# A nanobody on the surface of Cas6/Csy4

The surface this nanobody covers runs from a strand, along a largely hydrophobic loop, to a short helix carrying a lysine. It belongs to Cas6/Csy4, a subtype I-F CRISPR-associated protein from Gammaproteobacteria. All structures and binding outcomes here are computed, and none has been measured.

Target sequence: MDANYYLDIRVLESSDDTDLKLGHIRNQIYTVIHGAFRKLPAHYALALEISDKLKAKQEQFEKKHGRSAKPNFDILRIFAEKQDELDELIEAIKGHWKIRDYTVLGVAIPVPAAKISGWKSYRKFRIPTLKAERTKLSHQNEPLRDRRLKTAKGMPFFQVVSSTGHGFTVIIDVQESEDAGYGLPDSYGLARKESPFALPVF

Starting nanobody: QVQLQESGGGLVQAGGSLRLSCAASGNISSLDLVGWYRQAPGKEREFVAAIDSDDYKLYADSVKGRFTISRDNAKNTVYLQMNSLKPEDTAVYYCASPNSGYWGQGTQVTVSS

The two are predicted to dock like this:
Amino acid sequence: MDANYYLDIRVLESSDDTDLKLGHIRNQIYTVIHGAFRKLPAHYALALEISDKLKAKQEQFEKKHGRSAKPNFDILRIFAEKQDELDELIEAIKGHWKIRDYTVLGVAIPVPAAKISGWKSYRKFRIPTLKAERTKLSHQNEPLRDRRLKTAKGMPFFQVVSSTGHGFTVIIDVQESEDAGYGLPDSYGLARKESPFALPVF
Amino acid sequence: QVQLQESGGGLVQAGGSLRLSCAASGNISSLDLVGWYRQAPGKEREFVAAIDSDDYKLYADSVKGRFTISRDNAKNTVYLQMNSLKPEDTAVYYCASPNSGYWGQGTQVTVSS
């Protein structure tokens, strides 16, 4: 895809309660954004970024404890080809109470082409369902499911609730890439194996 | 906390120039991106220009070559020099650091034909 403009949505932790952790809040924010991706005609791609505030918190943890902090993210960076496409996304989500209360919602900004330092692919990491295993004689698929579950440990993910109330997990395989490719994102903002693309890092 | 206040708006004829100023009440150099955004009546707010902490400058295609953004950290101020103004540039201009959630009140720019 042509990632010419970006929008940052920074997810805020609740100040009222330690029970509302960053991970829970960003799942709810992503559910709202995914709903908008499905309704709008444009192609939106998702990258995961870390704010300076969260990065500083991780660095302080590492100095205090002498070990690496867990990988984390608090910015949903959404790319589109045109500024108007991101403006339409902003209009679609800005009125939602979770967006108003739990995010700093940015505006569409041009990608700073001269500052691009690399490319990252954000691909959906698929784990076979138990239903798919039963259809394909599940005992032949059990090692694949178990192996992919093990591989998925530590990957960024969202737990999403559909409009019908069903929960599911979107697992994201993040890989460095040498170029942008030319694939288009799915309705989750992610690359597929058969239609690859990468997003600029800057 | 940072507070942003715009000034320098007004009425100008097409082809004219204006300089907008954005004074910050806090340390403007602590913000990663500070810029100008505009909203015309009945339209969505759009990006105009921004400057980051490394003095890297970004411009919307519609203003490239006509507008210049700059920063004076000693005065804690960001400037937008607007030359060759067109009626299409008529809008309320906001100074902002959107990723930090800071927005000014806006200053009106009106370009008459």

Numbering is sequential along each chain, with no antibody scheme applied. In the starting model, the binder's Tyr37, Pro98 and Trp103 gather around the target's Val107, and its Phe47 and Leu58 rest on the target's Pro110 and Pro112, respectively. The binder's Asp52 and Asp54 form salt bridges with the target's Lys115.

Each design makes one substitution in the reference, meaning the best binder so far, and is compared with it.

## CDR1, CDR2 and the target's loop and helix

As for Y56D, the binder is predicted to end up binding worse. Its Tyr56, in CDR2, lies against the target's Pro112, Ala114 and Lys115. Aspartate could pair with the lysine, but it offers much less surface than the ring. The variant cannot be placed reliably on the target, so its contacts are unknown, and the tyrosine stays.

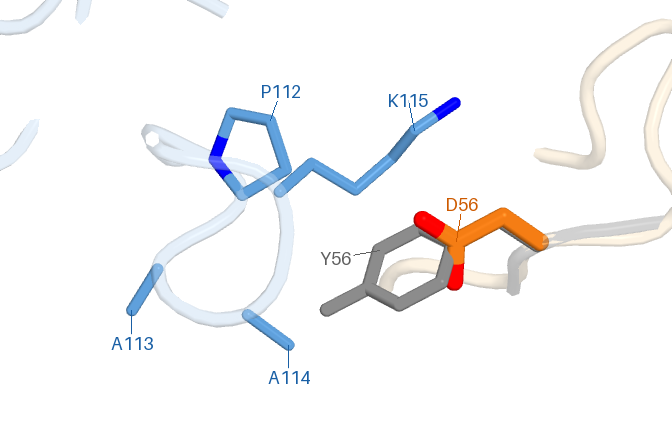
Y56D overlaid on the reference pose beside the target's Pro112, Ala114 and Lys115, with the old side chain gray, the new one orange and target residues blue. The close-ups each come from a single predicted structure, whose polar contacts are dashed; some don't hold up in repeat predictions, and the text doesn't count them.

With L33I, the predicted hold on the target tightens greatly. Leu33, in CDR1, only grazes the target's Tyr6 and Ile109, and isoleucine keeps just the light touch on Ile109. The contacts do not explain so large a gain, though branching closer to the backbone may steady CDR1. This design becomes the reference.

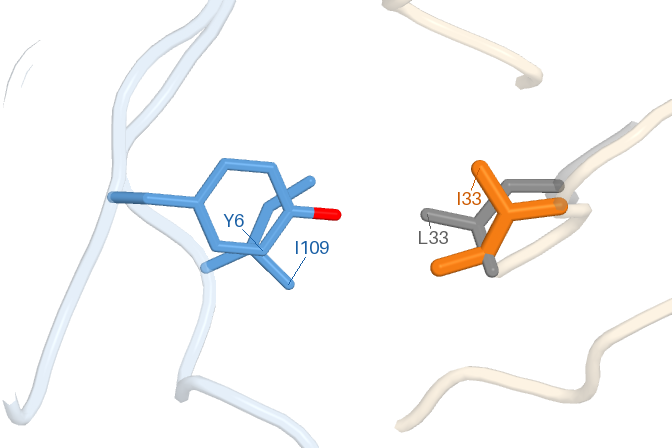
L33I beside the target's Tyr6 and Ile109.

Carrying L58I, the nanobody is predicted to be a far stronger binder than the reference. Where this CDR2 leucine meets only the target's Pro112, isoleucine reaches Pro110 as well, offering nonpolar surface to both rings. Elsewhere, the binder's Tyr37 gains a hydrogen bond to the backbone of the target's Ala108, and the backbones of its Arg45 and Phe47 bond to the target's Gln83. The new shape may let the whole framework sit more snugly. Ile58 joins Ile33 in the reference.

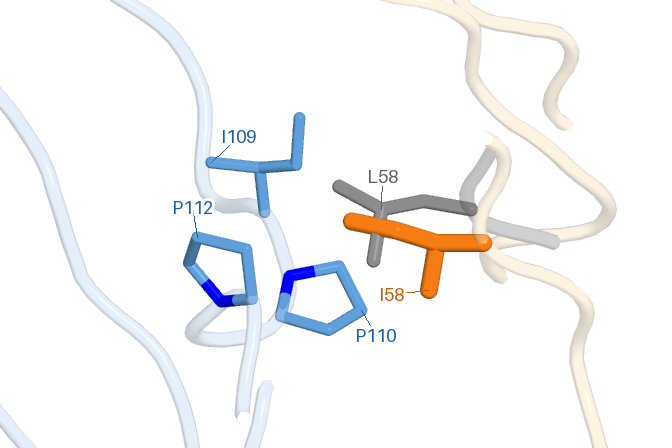
L58I with the target's Ile109, Pro110 and Pro112.

Once Y56D is introduced into this updated reference, the binder becomes much weaker in the prediction. Here Tyr56 hydrogen-bonds to the backbone of the target's Ala114, besides covering Pro112, Ala114 and Lys115. Losing these interactions may be the cost in this background, but the variant's position is again too uncertain to inspect. The substitution is dropped.

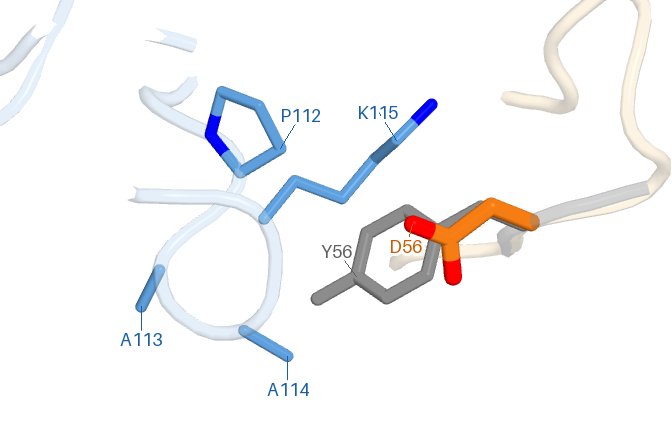
Y56D overlaid on the reference pose near the target's Pro112 through Lys115.

## CDR3 and CDR2 along the target's loop

P98V, applied to this binder, yields a tighter predicted binder of the target. In CDR3, both proline and valine make a backbone-to-backbone hydrogen bond with the target's Val107 and nestle against Val107 and Ile109. The visible difference lies elsewhere, as the binder's Phe47 now contacts Ile109 too. Valine favors an extended backbone and may help this hydrophobic cluster close up. The reference now carries L33I+L58I+P98V.

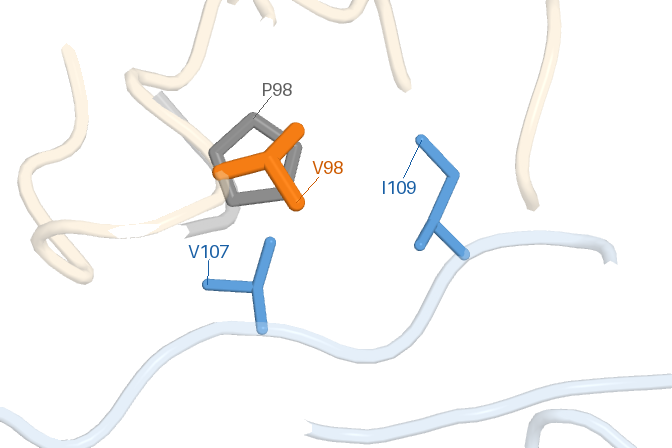
P98V against the target's Val107 and Ile109.

Y56F makes no real difference to predicted binding. Phenylalanine still covers the target's Pro112, Ala114 and Lys115, but the hydrogen bond to Ala114 disappears. So do the salt bridge from the binder's Asp54 to Lys115 and the contact of its Ile58 with Pro110. These seem individually dispensable in this background. With nothing gained, the reference keeps tyrosine.

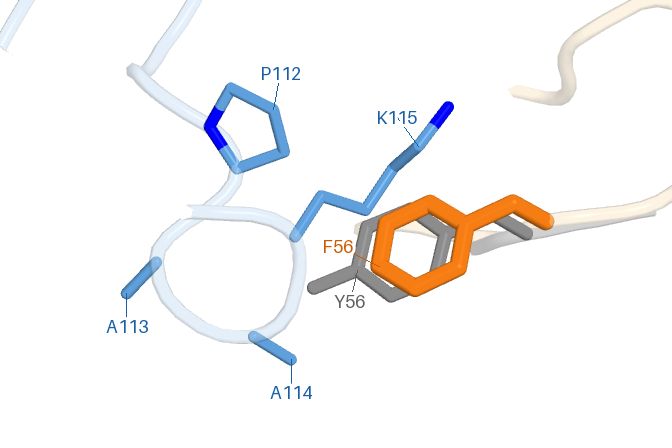
Y56F alongside the target's Pro112, Ala114 and Lys115.

As for G101F, the modelled binder ends up binding worse. Gly101, in CDR3, skims the target's Leu105, Gly106 and Val107. Phenylalanine presses against Ile90 and Val107 and adds a backbone hydrogen bond with Leu105, while the binder's Glu44 comes near the target's like-charged Asp84. Extra contact does not help here, perhaps because the loop needs glycine's small size or flexibility. Glycine stays.

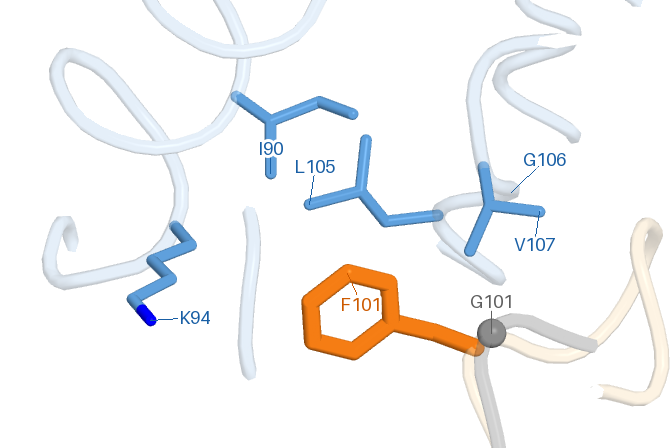
G101F among the target's Ile90, Lys94 and Leu105 through Val107.

With V98I, the computed hold on the target is essentially unchanged. Isoleucine retains valine's backbone bond to the target's Val107 and its contacts with Val107 and Ile109, so either branched side chain seems to suit the patch. The binder's Glu44 approaches the target's Asp84 here too, without a net penalty, which suggests that repulsion alone does not account for the G101F result. Val98 remains.

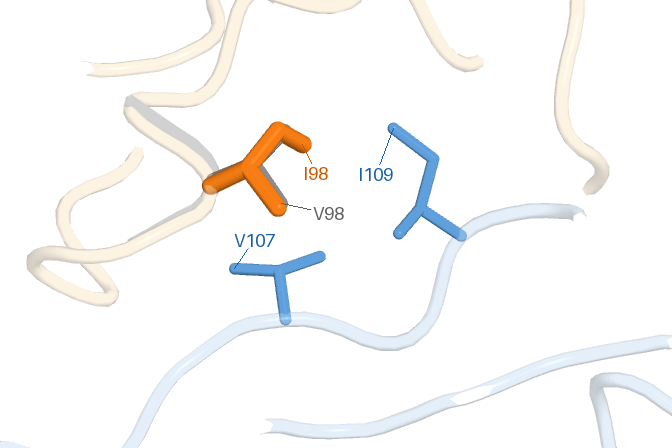
V98I next to the target's Val107 and Ile109.

Carrying Y56D on top of L33I+L58I+P98V, the binder is predicted to be no different from the reference. Aspartate gives up the tyrosine's contacts with the target's Pro112 and Ala114, but it lies against Lys115 and forms a salt bridge with it. The same substitution is unfavorable in both earlier backgrounds, which lack Val98, so a better-anchored CDR3 may make the ring less necessary. It is not adopted.

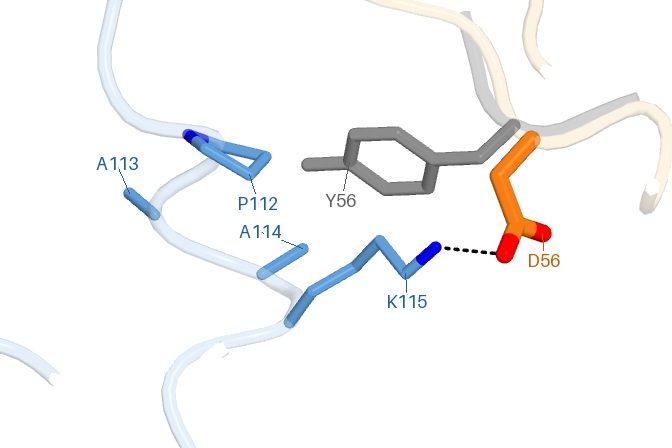
Y56D beside the target's Pro112 through Lys115.

Once I58T is introduced, the binder is predicted to be neither tighter nor weaker. Threonine keeps the contact with the target's Pro110 and loses the one with Pro112. It is smaller and more polar than isoleucine but shares its beta branch, a fork at the first side-chain carbon. That shape, which the original leucine lacks, may matter more than size. Ile58 is retained.

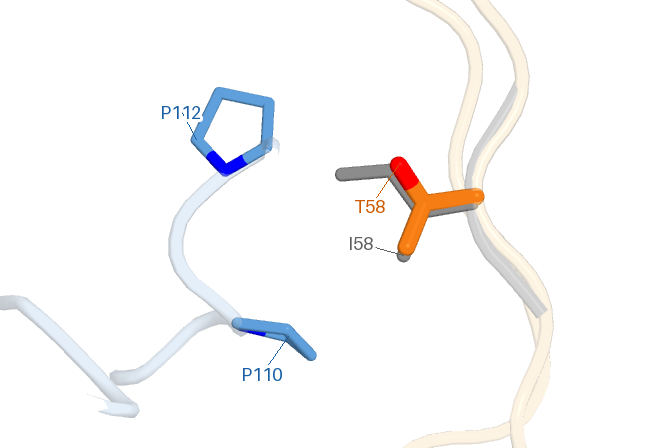
I58T with the target's Pro110 and Pro112.

## The CDR1 edge, the CDR3 turn and the helix

D32K, applied to this binder, yields predicted binding equivalent to the reference. Asp32, in CDR1, has no consistent partner on the target, whereas lysine forms a salt bridge with the target's Asp52 (distinct from the binder's Asp52). The binder's Glu44 also nears the target's Asp84. A peripheral salt bridge competes with water and may be worth little, and this one is not carried forward.

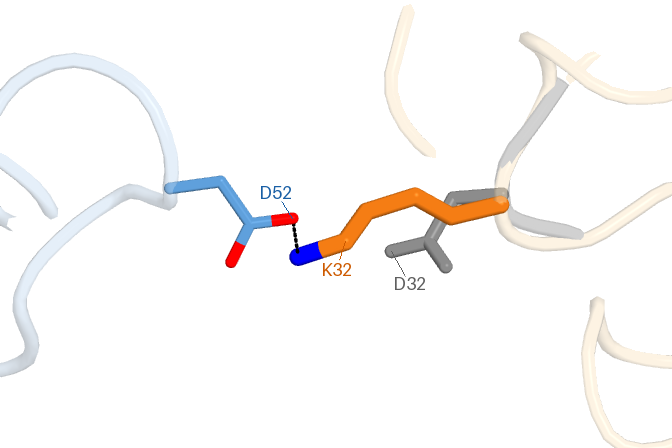
D32K and the target's Asp52.

G101P makes predicted binding much weaker. Proline sits against the target's Leu105 and Gly106, which glycine merely brushes, while the binder's Phe47 loses its contact with the target's Ile109. Proline both adds bulk and restricts the backbone, so it may distort CDR3 and unsettle the neighboring hydrophobic cluster. The reference keeps Gly101.

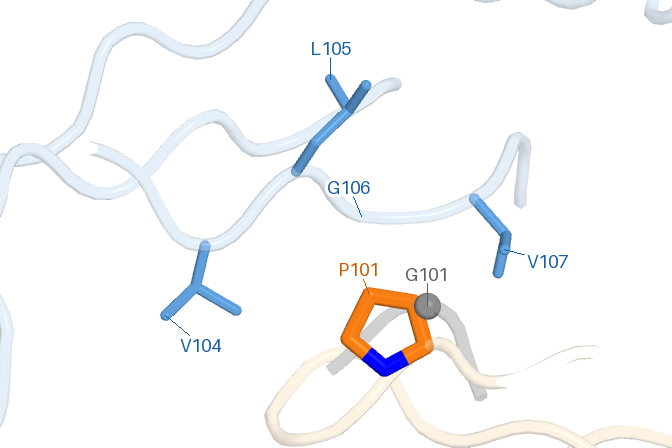
G101P beside the target's Val104 through Val107.

As for S100T, the binder is expected to bind about as well as before. Ser100, in CDR3, lightly touches the target's Val104 and Leu105. Threonine's extra methyl group makes a fuller contact with Val104, but apparently too small a one to matter. Serine stays.

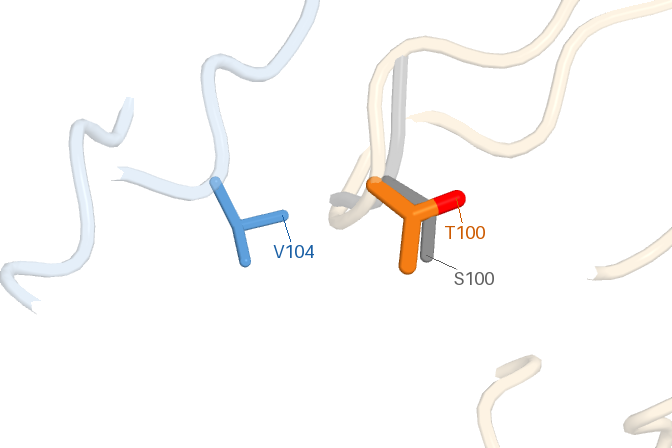
S100T next to the target's Val104.

With S100A, the predicted hold on the target is also unchanged. Alanine brushes the target's Val104 and Leu105 just as serine does. The hydroxyl therefore seems to contribute little, and the position accepts each of these small residues. The reference stays as it is.

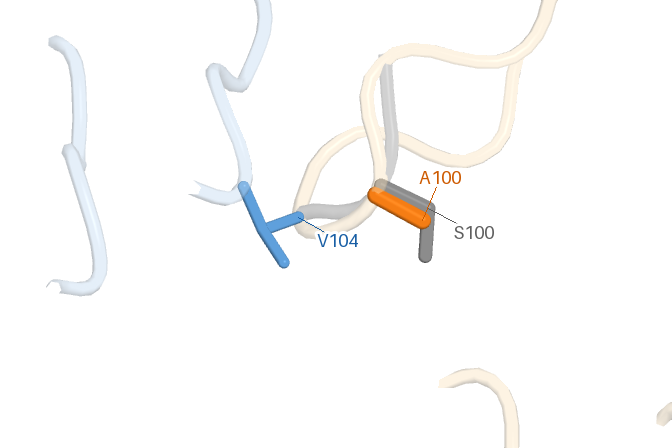
S100A near the target's Val104.

Carrying Y56E, the binder is probably no different from the reference in predicted strength. Glutamate rests against the target's Lys115 without forming a salt bridge, and the tyrosine's interactions with Pro112 and Ala114 are gone. This suggests that the tolerance of aspartate here need not depend on its salt bridge. Tyr56 is kept.

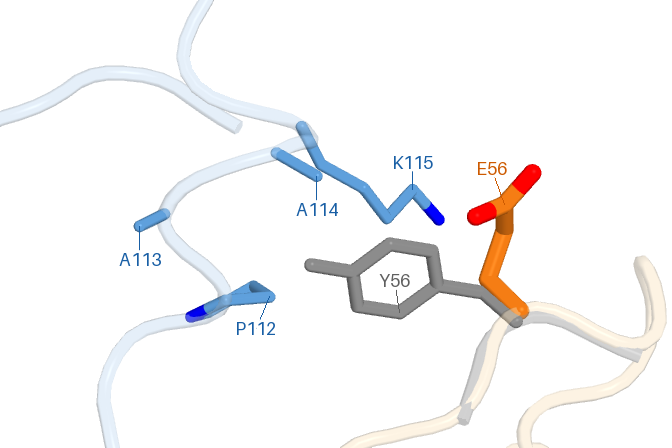
Y56E by the target's Pro112, Ala114 and Lys115.

Once N99I is introduced, modelled binding becomes neither tighter nor weaker. In the reference, this CDR3 asparagine makes only glancing contact with the target's Asp8, Val104 and Gly106. Isoleucine is similarly loose against Val104, Leu105 and Gly106, while the binder's Leu31 picks up a contact with the target's Asp52. A hydrophobic side chain presumably gains little where it is hardly buried, and Asn99 remains.

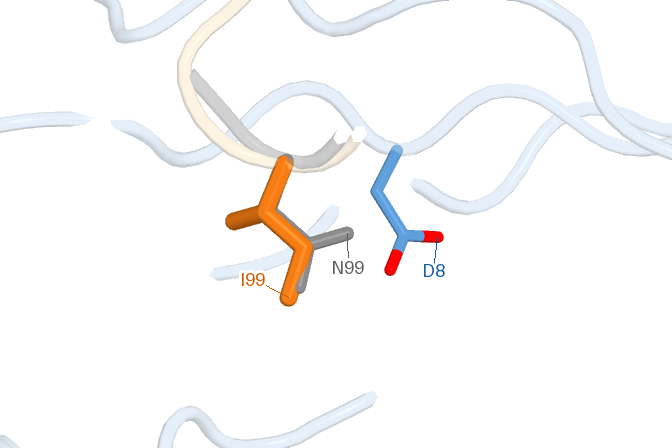
N99I with the target's Asp8.

G101L, applied to this binder, yields a looser binder in the prediction. Leucine goes beyond glycine's light touch, lying against the target's Leu105 and bonding to it backbone to backbone. However, the binder's Phe47 loses the target's Ile109, and its Glu44 nears the target's Asp84. As with phenylalanine and proline, the likely problem is that a larger, less flexible residue does not fit this turn. The substitution is discarded.

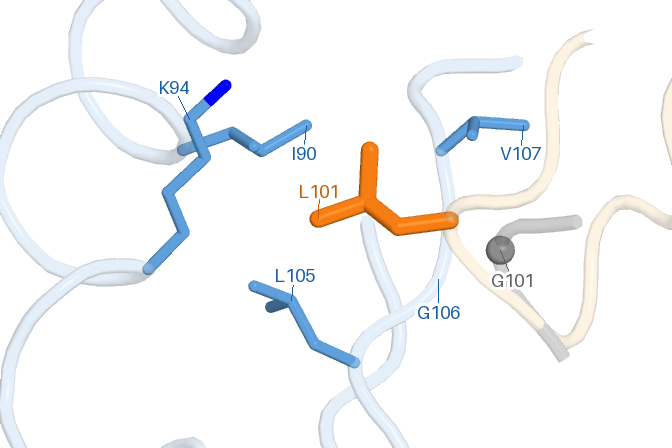
G101L among the target's Ile90, Lys94 and Leu105 through Val107.

## The whole interface

The best design overall carries L33I+L58I+P98V. It has a confidently modelled interface and is predicted to bind far better than the starting nanobody.

Final sequence: QVQLQESGGGLVQAGGSLRLSCAASGNISSLDIVGWYRQAPGKEREFVAAIDSDDYKIYADSVKGRFTISRDNAKNTVYLQMNSLKPEDTAVYYCASVNSGYWGQGTQVTVSS

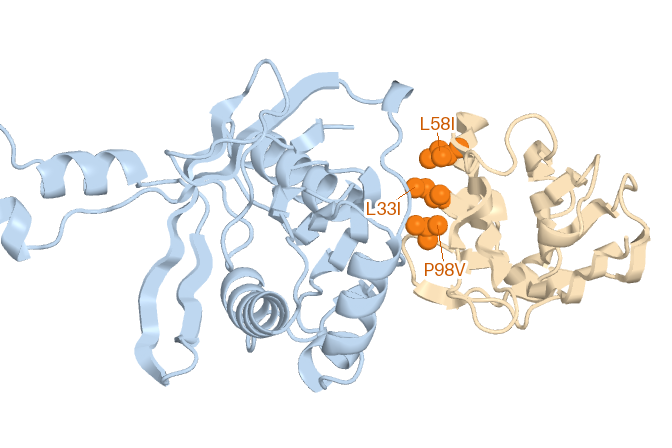
The final complex, with the target pale blue, the binder pale orange and the substituted side chains as orange spheres.

The predictions favor close hydrophobic coverage of the target's Val107, Ile109, Pro110 and Pro112. The binder's Tyr37, Phe47 and Trp103 supply aromatic surface there, though none is varied in these designs. Beta-branched residues do well around them: isoleucine at 33, isoleucine or threonine at 58, and valine or isoleucine at 98. Hydrogen bonds to the target's Gln83 and to the backbone of Val107 and Ala108 complete this core.

At the helix, the binder's Asp52 and Asp54 complement the target's Lys115. An aromatic ring at binder position 56 is the safer choice, since acidic residues match it only with all three retained substitutions in place. The changes tried at positions 32, 99 and 100 offer no predicted gain.

Above all, the predictions favor keeping glycine at binder position 101. Avoid bulky hydrophobic residues there, and especially proline, even when they appear to add contact with the target.